Side-chain swaps in a minibinder against a Bacteroidales deaminase-reductase protein

The surface covered by the binder ran from a helix and the loop following it to a second loop bearing neighboring phenylalanines, and took in parts of nearby strands. It offered aromatic rings, charged side chains and exposed backbone. This surface belonged to a bifunctional deaminase-reductase domain-containing protein from Bacteroidales, and the sequence used may represent one domain of it.

Target sequence: MSKISIITAMTLDGFLPREDEELLKWIRSDKEGFAYWHERNTFTLPVGYSMLELICEKDDKDKFFTYTAEVSDRKGLELLHGLSIYHLIDGIVVYILPVTYGEGLSVSRQLPILYWQLHRSTAFNNGICRLVYHKVLQ

The binder was an 89-residue miniprotein that approached the target mainly through its first strand, its first helix and its C-terminal end.

Starting binder: NKIVSMQAEAPKKDDGGEDIGLLIILEIPDDFDWEKEKRDFAKSLGKKMKGVKTLDELKAFKNSKEFKDALKKYLPKGYKAKVEAEEIN

Predicted complex (target, then binder):
Amino acid sequence: MSKISIITAMTLDGFLPREDEELLKWIRSDKEGFAYWHERNTFTLPVGYSMLELICEKDDKDKFFTYTAEVSDRKGLELLHGLSIYHLIDGIVVYILPVTYGEGLSVSRQLPILYWQLHRSTAFNNGICRLVYHKVLQ
Amino acid sequence: NKIVSMQAEAPKKDDGGEDIGLLIILEIPDDFDWEKEKRDFAKSLGKKMKGVKTLDELKAFKNSKEFKDALKKYLPKGYKAKVEAEEIN
């Protein structure tokens, strides 16, 4: 069955990093950033599918595709919202920037409300922490 | 030529298996419609990797005639490939 993973970045307190954050530029350009996950997928969302079509893709037992959705700007937040309300998210990769904003556009509030299993954590020398979470199946 | 990549995940059965897949890096002609062919290629690999449970079995599969024939079937003449069996993060 196919899997959908969110690849995102947020401040330590869960807000969308501003476009001028140097560490967001690093996340977008470095081989250990978003490219690592896009290089290791079948498809990058969006792919021109409706959410209903994605549901059908995930229900197909003969397909084993890995989809990634980059969430690092307002368009990414819109995609996250749609994937969340249709319960399509199987995994979350989050790059936590070592900064607190106190306010802004929330990434963390748009994540699905359920338990997640930590699969892997990585601390980079620039102060970013990368966390990989998988959905807890019930 | 252009460089493209994908991961082909080995399907896990109900009785388990490691989280493993092939990272496939390709050099193909600029005019090859990779996005069109990628879907069928990925589906074929998923079917062929049913029952591959361990990294060692996946390493054997990447060197198999079956895998090499799949590359030839779905990729343009003169392609170049780098394939690594790896654990999935």
């Amino acid at each position: 069955m196919s899997k959908i993973s969110i690849i995102t970045a947020m401040t330590l307190d869960g807000f969308l990093p501003r476009e001028d954050e140097e560490l967001l530029k690093w996340i977008r350009s470095d081989k250990e950033g978003f490219a690592y996950w896009h290089e290791r997928n079948t498809f990058t969302l969006p792919v021109g599918y409706s959410m209903l079509e994605l549901i059908c893709e995930k229900d197909d037992k003969d397909k084993f595709f890995t989809y990634t959705a980059e969430v690092s700007d307002r368009k990414g937040l819109e995609l996250l919202h749609g994937l969340s309300i249709y319960h399509l998210i199987d995994g979350i990769v989050v790059y936590i920037l070592p900064v607190t904003y106190g306010e802004g556009l929330s990434v963390s509030r748009q994540l699905p409300i359920l338990y997640w299993q930590l699969h892997r954590s990585t601390a980079f020398n620039n102060g970013i922490c990368r966390l990989v979470y998988h959905k807890v199946l019930q | 030529n252009k460089i493209v990549s994908m991961q082909a995940e080995a399907p896990k059965k109900d009785d388990g298996g490691e989280d493993i897949g092939l990272l496939i890096i390709l050099e193909i002609p600029d005019d090859f419609d990779w996005e069109k062919e990628k879907r069928d290629f990925a589906k074929s690999l998923g079917k062929k990797m049913k029952g591959v449970k361990t990294l060692d079995e996946l390493k054997a599969f990447k060197n198999s005639k079956e895998f090499k024939d799949a590359l030839k079937k779905y990729l343009p003449k003169g392609y170049k490939a780098k394939v690594e069996a790896e654990e999935i993060n």

All complexes were modeled, so the structures and binding outcomes are predictions rather than measurements. Each mutant was made from the best design so far, called the template, and compared with it.

The first mutant carried G21M, in the binder's second strand, where the glycine had no lasting contact with the target. The prediction was that this swap greatly weakened binding. The mutant could not be placed reliably on the target, so no contacts explained the loss. A methionine may have needed room that the fold or the interface could not supply.

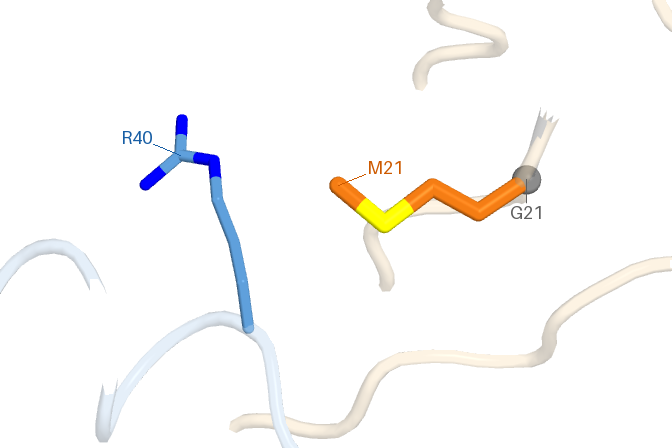
The G21M mutant laid onto the earlier design's pose, with the old residue in gray, the new side chain in orange and target R40 in blue. Dashes in these pictures mark polar contacts in a single prediction; the discussion ignores those that don't recur across predictions.

N89D changed the binder's last residue, an asparagine that hydrogen-bonded to target Y36 and R120 and lay against both, as well as W37. Set against the template, the variant was a stronger predicted binder, and it became the new template. The aspartate kept the bond to Y36 and the packing with W37 and R120, and formed a salt bridge with R120. The gain probably came from placing a negative charge beside the arginine with almost no change of shape.

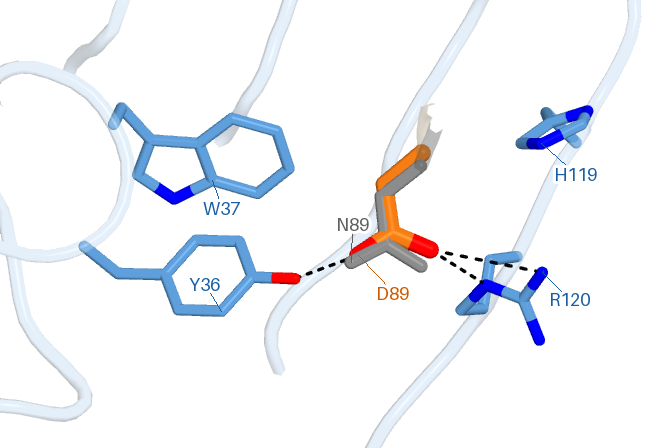
N89D beside target Y36, W37, H119 and R120.

A42T, in the binder's first helix, replaced an alanine that rested on target F65. The model suggested that the swap hindered recognition. The threonine touched target T42 as well as F65, but binder Q7 lost its backbone hydrogen bond with target N41, and binder K38 no longer lay against target F43. The larger, branched side chain may have wedged apart surfaces that alanine allowed to meet.

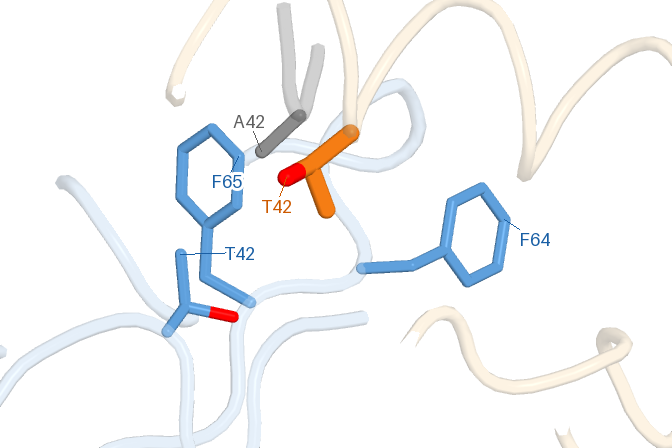
Binder swap A42T with target T42, F64 and F65.

E86Q altered a glutamate in the binder's third strand that formed a salt bridge with target R40. The swap was expected to weaken binding. The glutamine only grazed R40. Since the amide is nearly the same size as the acid, the charge was the likely source of the difference.

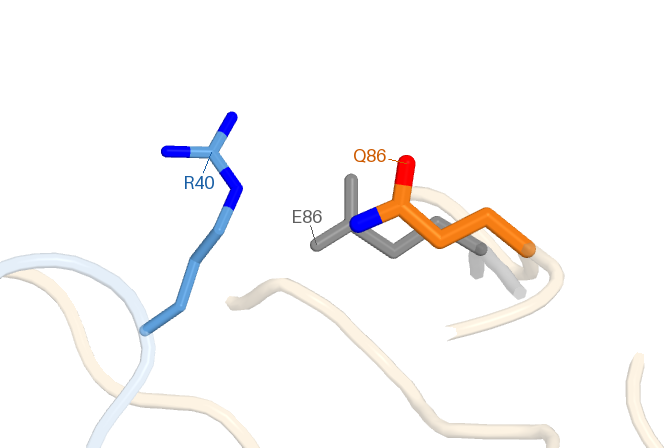
E86Q near target R40.

D89Y returned to the binder's terminus, where the aspartate bonded to target Y36, leaned on W37 and paired with R120. This variant was computed to be a weaker binder than the template. The tyrosine lay against the same residues and gained a backbone hydrogen bond to target H134, while binder K50 lost its packing with target F64. Aromatic contact apparently did not repay the loss of the salt bridge and the bond to Y36.

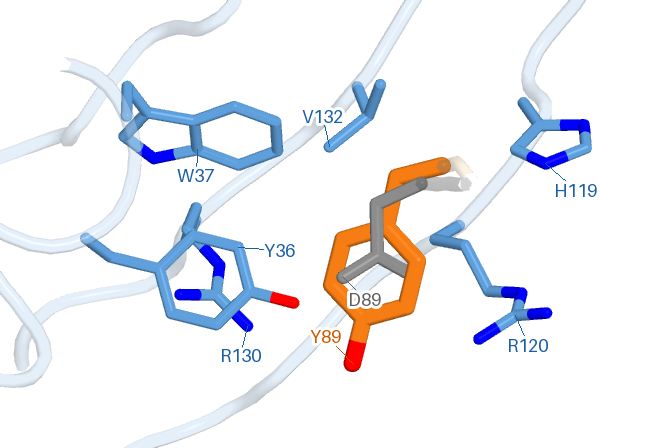
D89Y among target Y36, W37, H119, R120, R130 and V132.

R39V replaced an arginine in the binder's first helix that lay across target F43 and F65 and formed a salt bridge with E57, close to the like charge of K63. In the model, the swap impaired recognition. Valine still touched both rings, but the salt bridge was gone, as was the backbone bond between binder Q7 and target N41. Relief from the repulsion seemed insufficient when the replacement was short and could make no polar contact.

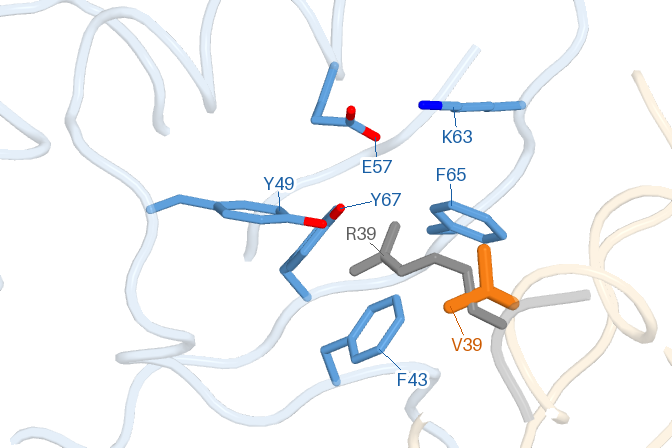
R39V with target F43, Y49, E57, K63, F65 and Y67.

D89T put threonine in place of the terminal aspartate that engaged target Y36, W37 and R120. The prediction was for weaker binding. Only packing against R120 remained. A small polar side chain was evidently not enough here, probably because a hydroxyl offers neither the charge nor the reach of a carboxylate.

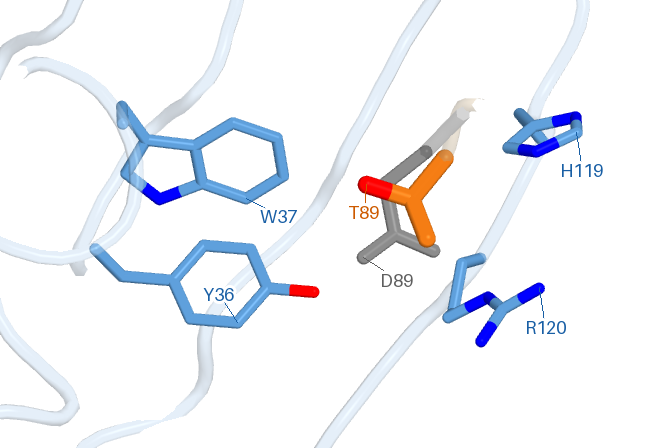
D89T beside target Y36, W37, H119 and R120.

S5V changed a serine in the binder's first strand that hydrogen-bonded to the backbone of target E39. Compared with the template, the variant was a far weaker predicted binder, and no dependable complex emerged. Valine generally suits a strand, so the likelier causes were the missing hydroxyl and the added bulk close to the target's main chain.

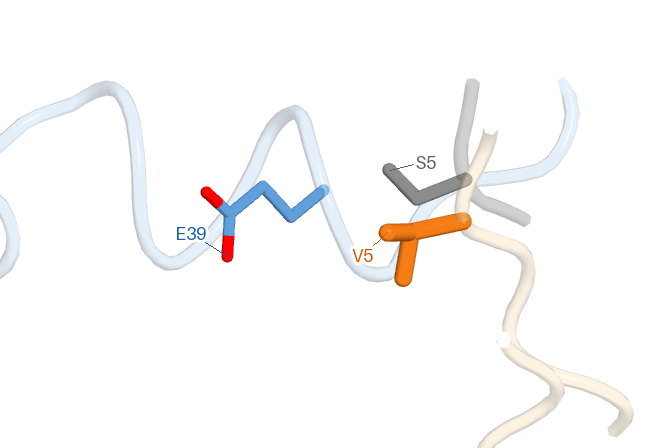
S5V near target E39.

Q7V lay further along that strand, where the glutamine rested against target R40 and paired, backbone to backbone, with N41. The model suggested that the swap severely hindered recognition. The binder's position became uncertain, leaving no contacts to interpret. Although valine can make the same backbone bond in principle, the long polar side chain of glutamine may have been needed to hold the strand in place.

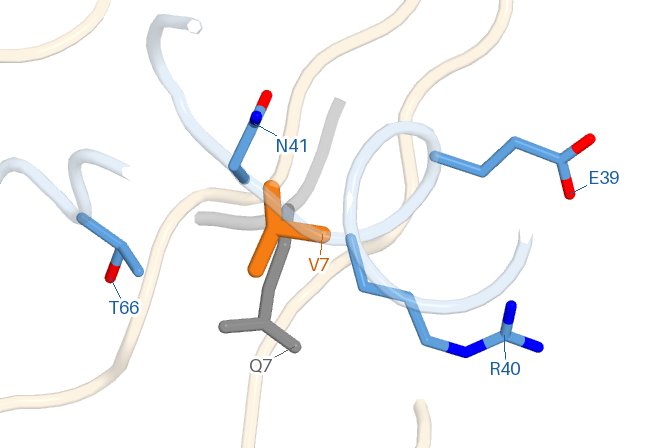
Q7V with target E39, R40, N41 and T66.

The next mutant combined S5K and E86T, replacing the serine bonded to the backbone of target E39 and the glutamate paired with target R40. Together the swaps were predicted to weaken binding greatly, and the mutant found no convincing placement. Neither swap could be blamed alone, though the result agreed with the earlier losses on removing the small hydroxyl side chain at binder position 5 and the charge at 86.

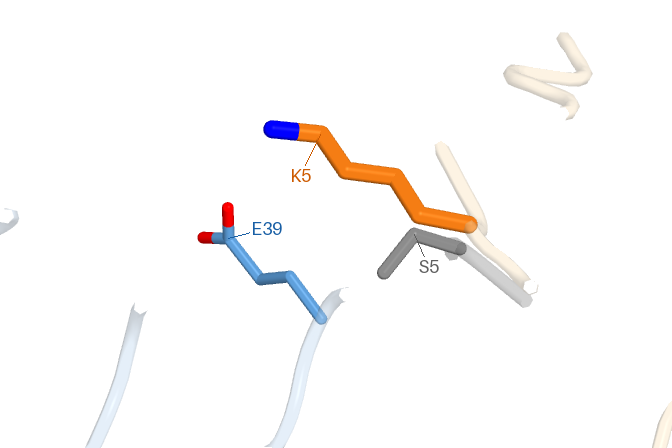
The S5K swap of the double mutant, near target E39.

R39Y and G46N were made together in the binder's first helix. The arginine lay on target F43 and F65, paired with E57 and near K63, while the glycine scarcely reached target F64. This variant was a stronger predicted binder than the template and took its place. The tyrosine kept contact with both rings, and it packed against and hydrogen-bonded to K63. The asparagine lay against F64 and bonded to its backbone. Binder K43 and K50 lost their packing with target F65 and F64, respectively. Trading repulsion for a hydrogen bond and filling the space over a glycine could each have outweighed these losses and that of the salt bridge, but their contributions were not separated.

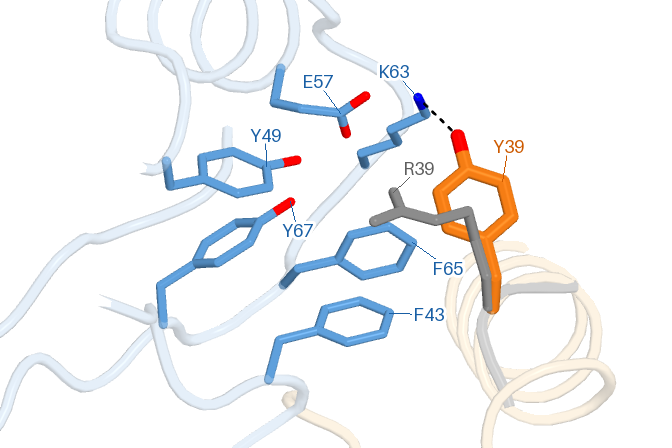
The R39Y swap of the double mutant, with target F43, Y49, E57, K63, F65 and Y67.

K38Y changed the adjacent helix residue, a lysine that hydrogen-bonded to the backbone of target T42 and lay along F43. According to the model, recognition suffered greatly. The tyrosine bonded to the backbone of target N41 and T42 and packed against T42 and F43, but binder Q7 lost its backbone pairing with N41. The ring may have made its own contacts at the expense of the binder's first strand.

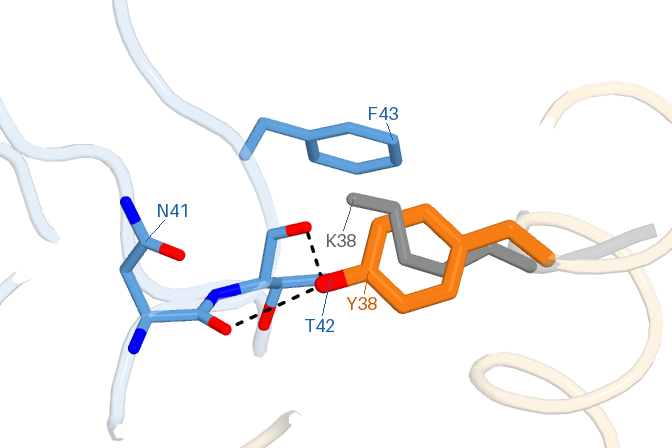
K38Y beside target N41, T42 and F43.

K38M replaced the same lysine, next to target T42 and F43, with an unbranched side chain of similar length. The computed effect was a large weakening of binding. Methionine lay against both residues without a hydrogen bond, and binder Y39 lost its packing with target K63. Taken with the tyrosine result, this suggested that the site needed a slender chain and a polar, perhaps charged, tip.

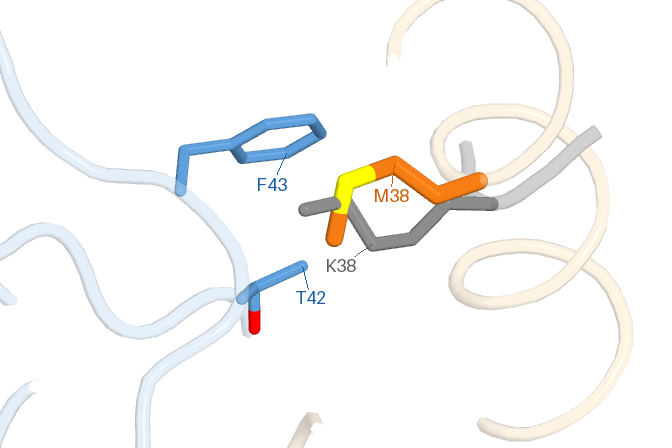
K38M beside target T42 and F43.

E9P, in the binder's first strand, replaced a glutamate that formed a salt bridge with target K3. Set against the template, the variant was a stronger binder in the prediction, and it was carried forward. The proline settled against target F64 and F65. Binder Q7 gained packing with target N41 and a hydrogen bond to T66, and binder N46 now reached target F65. Proline often disrupts strands, but here its compact ring seemed to suit the phenylalanines and let the surrounding interface close, which was apparently worth more than the salt bridge.

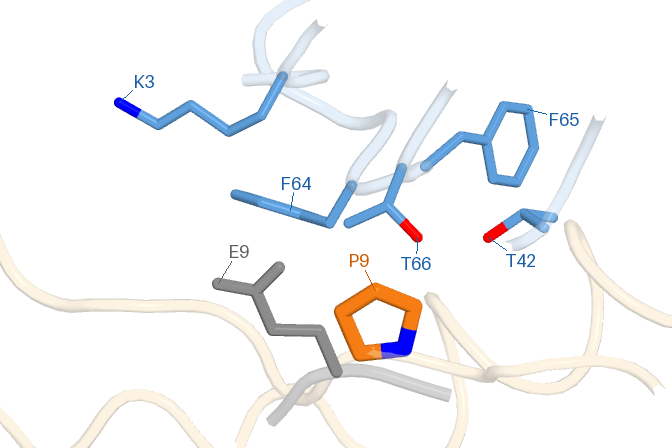
E9P with target K3, T42, F64, F65 and T66.

K43L changed a lysine in the binder's first helix that by then only brushed target F65. The model suggested that recognition was essentially unaffected, and the template was retained. The leucine did pack against F65. That ring was already in contact with several binder residues, so further cover may have had little to add.

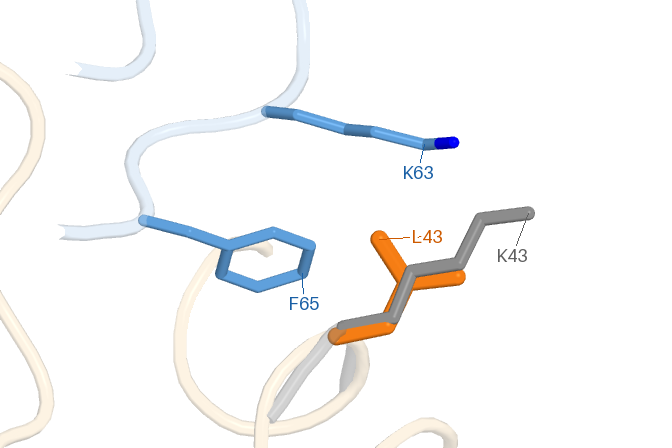
K43L near target K63 and F65.

K12P lay in the loop after the binder's first strand, where the lysine made only glancing contact with target F64. The swap was predicted to strengthen binding, and the mutant became the template. The proline packed against target F64 and K3. It may also have helped by stiffening the loop and removing a positive charge from the neighborhood of K3.

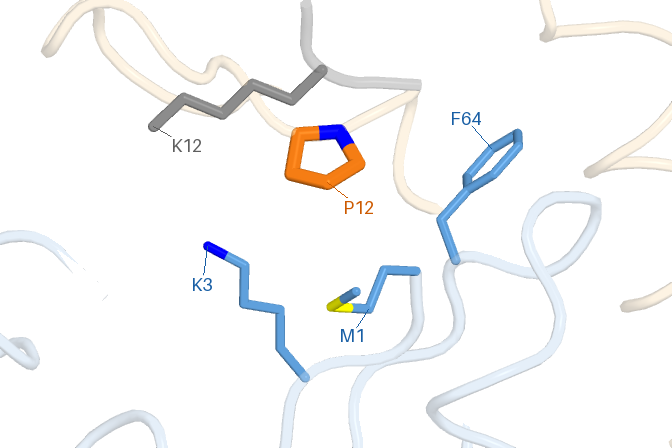
K12P with target M1, K3 and F64.

Q7D replaced a glutamine that now lay against target R40 and N41, made backbone bonds with N41 and T42, and hydrogen-bonded to T66 and the backbone of R40. Relative to the template, the variant was a weaker predicted binder. Aspartate preserved most of this network but lost the bond to the R40 backbone, and binder M6 lost contact with target T42. Like valine, aspartate is shorter than glutamine and has no side-chain hydrogen-bond donor, which probably counted against both.

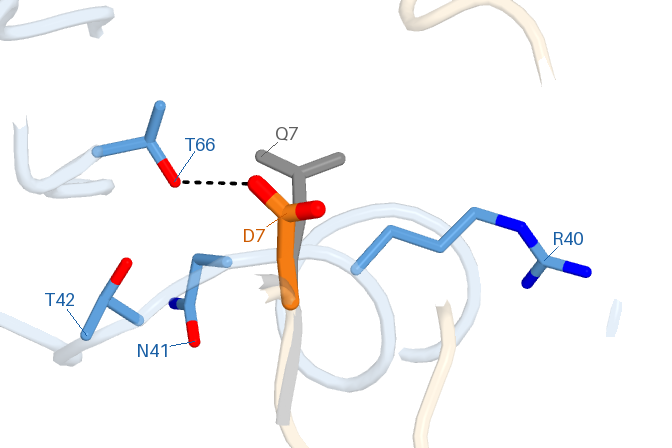
Q7D with target R40, N41, T42 and T66.

The best design overall therefore carried E9P, K12P, R39Y, G46N and N89D. It was predicted to bind far better than the starting design, and its interface was modeled with confidence.

Final binder: NKIVSMQAPAPPKDDGGEDIGLLIILEIPDDFDWEKEKYDFAKSLNKKMKGVKTLDELKAFKNSKEFKDALKKYLPKGYKAKVEAEEID

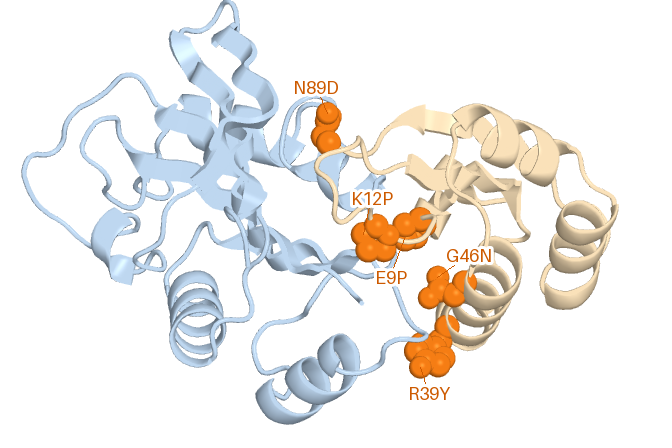
The whole final complex, with the target in pale blue, the binder in pale orange and the side chains that differ from the start as orange spheres.

The predictions favored a binder that met the target's exposed backbone, from E39 to T42, with well-fitted hydrogen-bonding side chains: serine at binder position 5, glutamine at 7 and lysine at 38. They favored acids opposite the target's arginines, with glutamate at binder position 86 facing R40 and aspartate at 89 facing R120. Over target F43, F64 and F65, they preferred compact prolines at binder positions 9 and 12, a small alanine at 42, and tyrosine at 39 with asparagine at 46, the last two tested only as a pair.

The same predictions argued against neutralizing either acid, replacing the side chains that bonded to the target's backbone, shortening binder residue 39 to valine, or adding bulk at binder positions 21 and 42. Leucine at 43 brought no clear benefit. Extra packing alone was a poor guide to predicted binding, particularly when it came with loss of the backbone pairing between binder Q7 and target N41.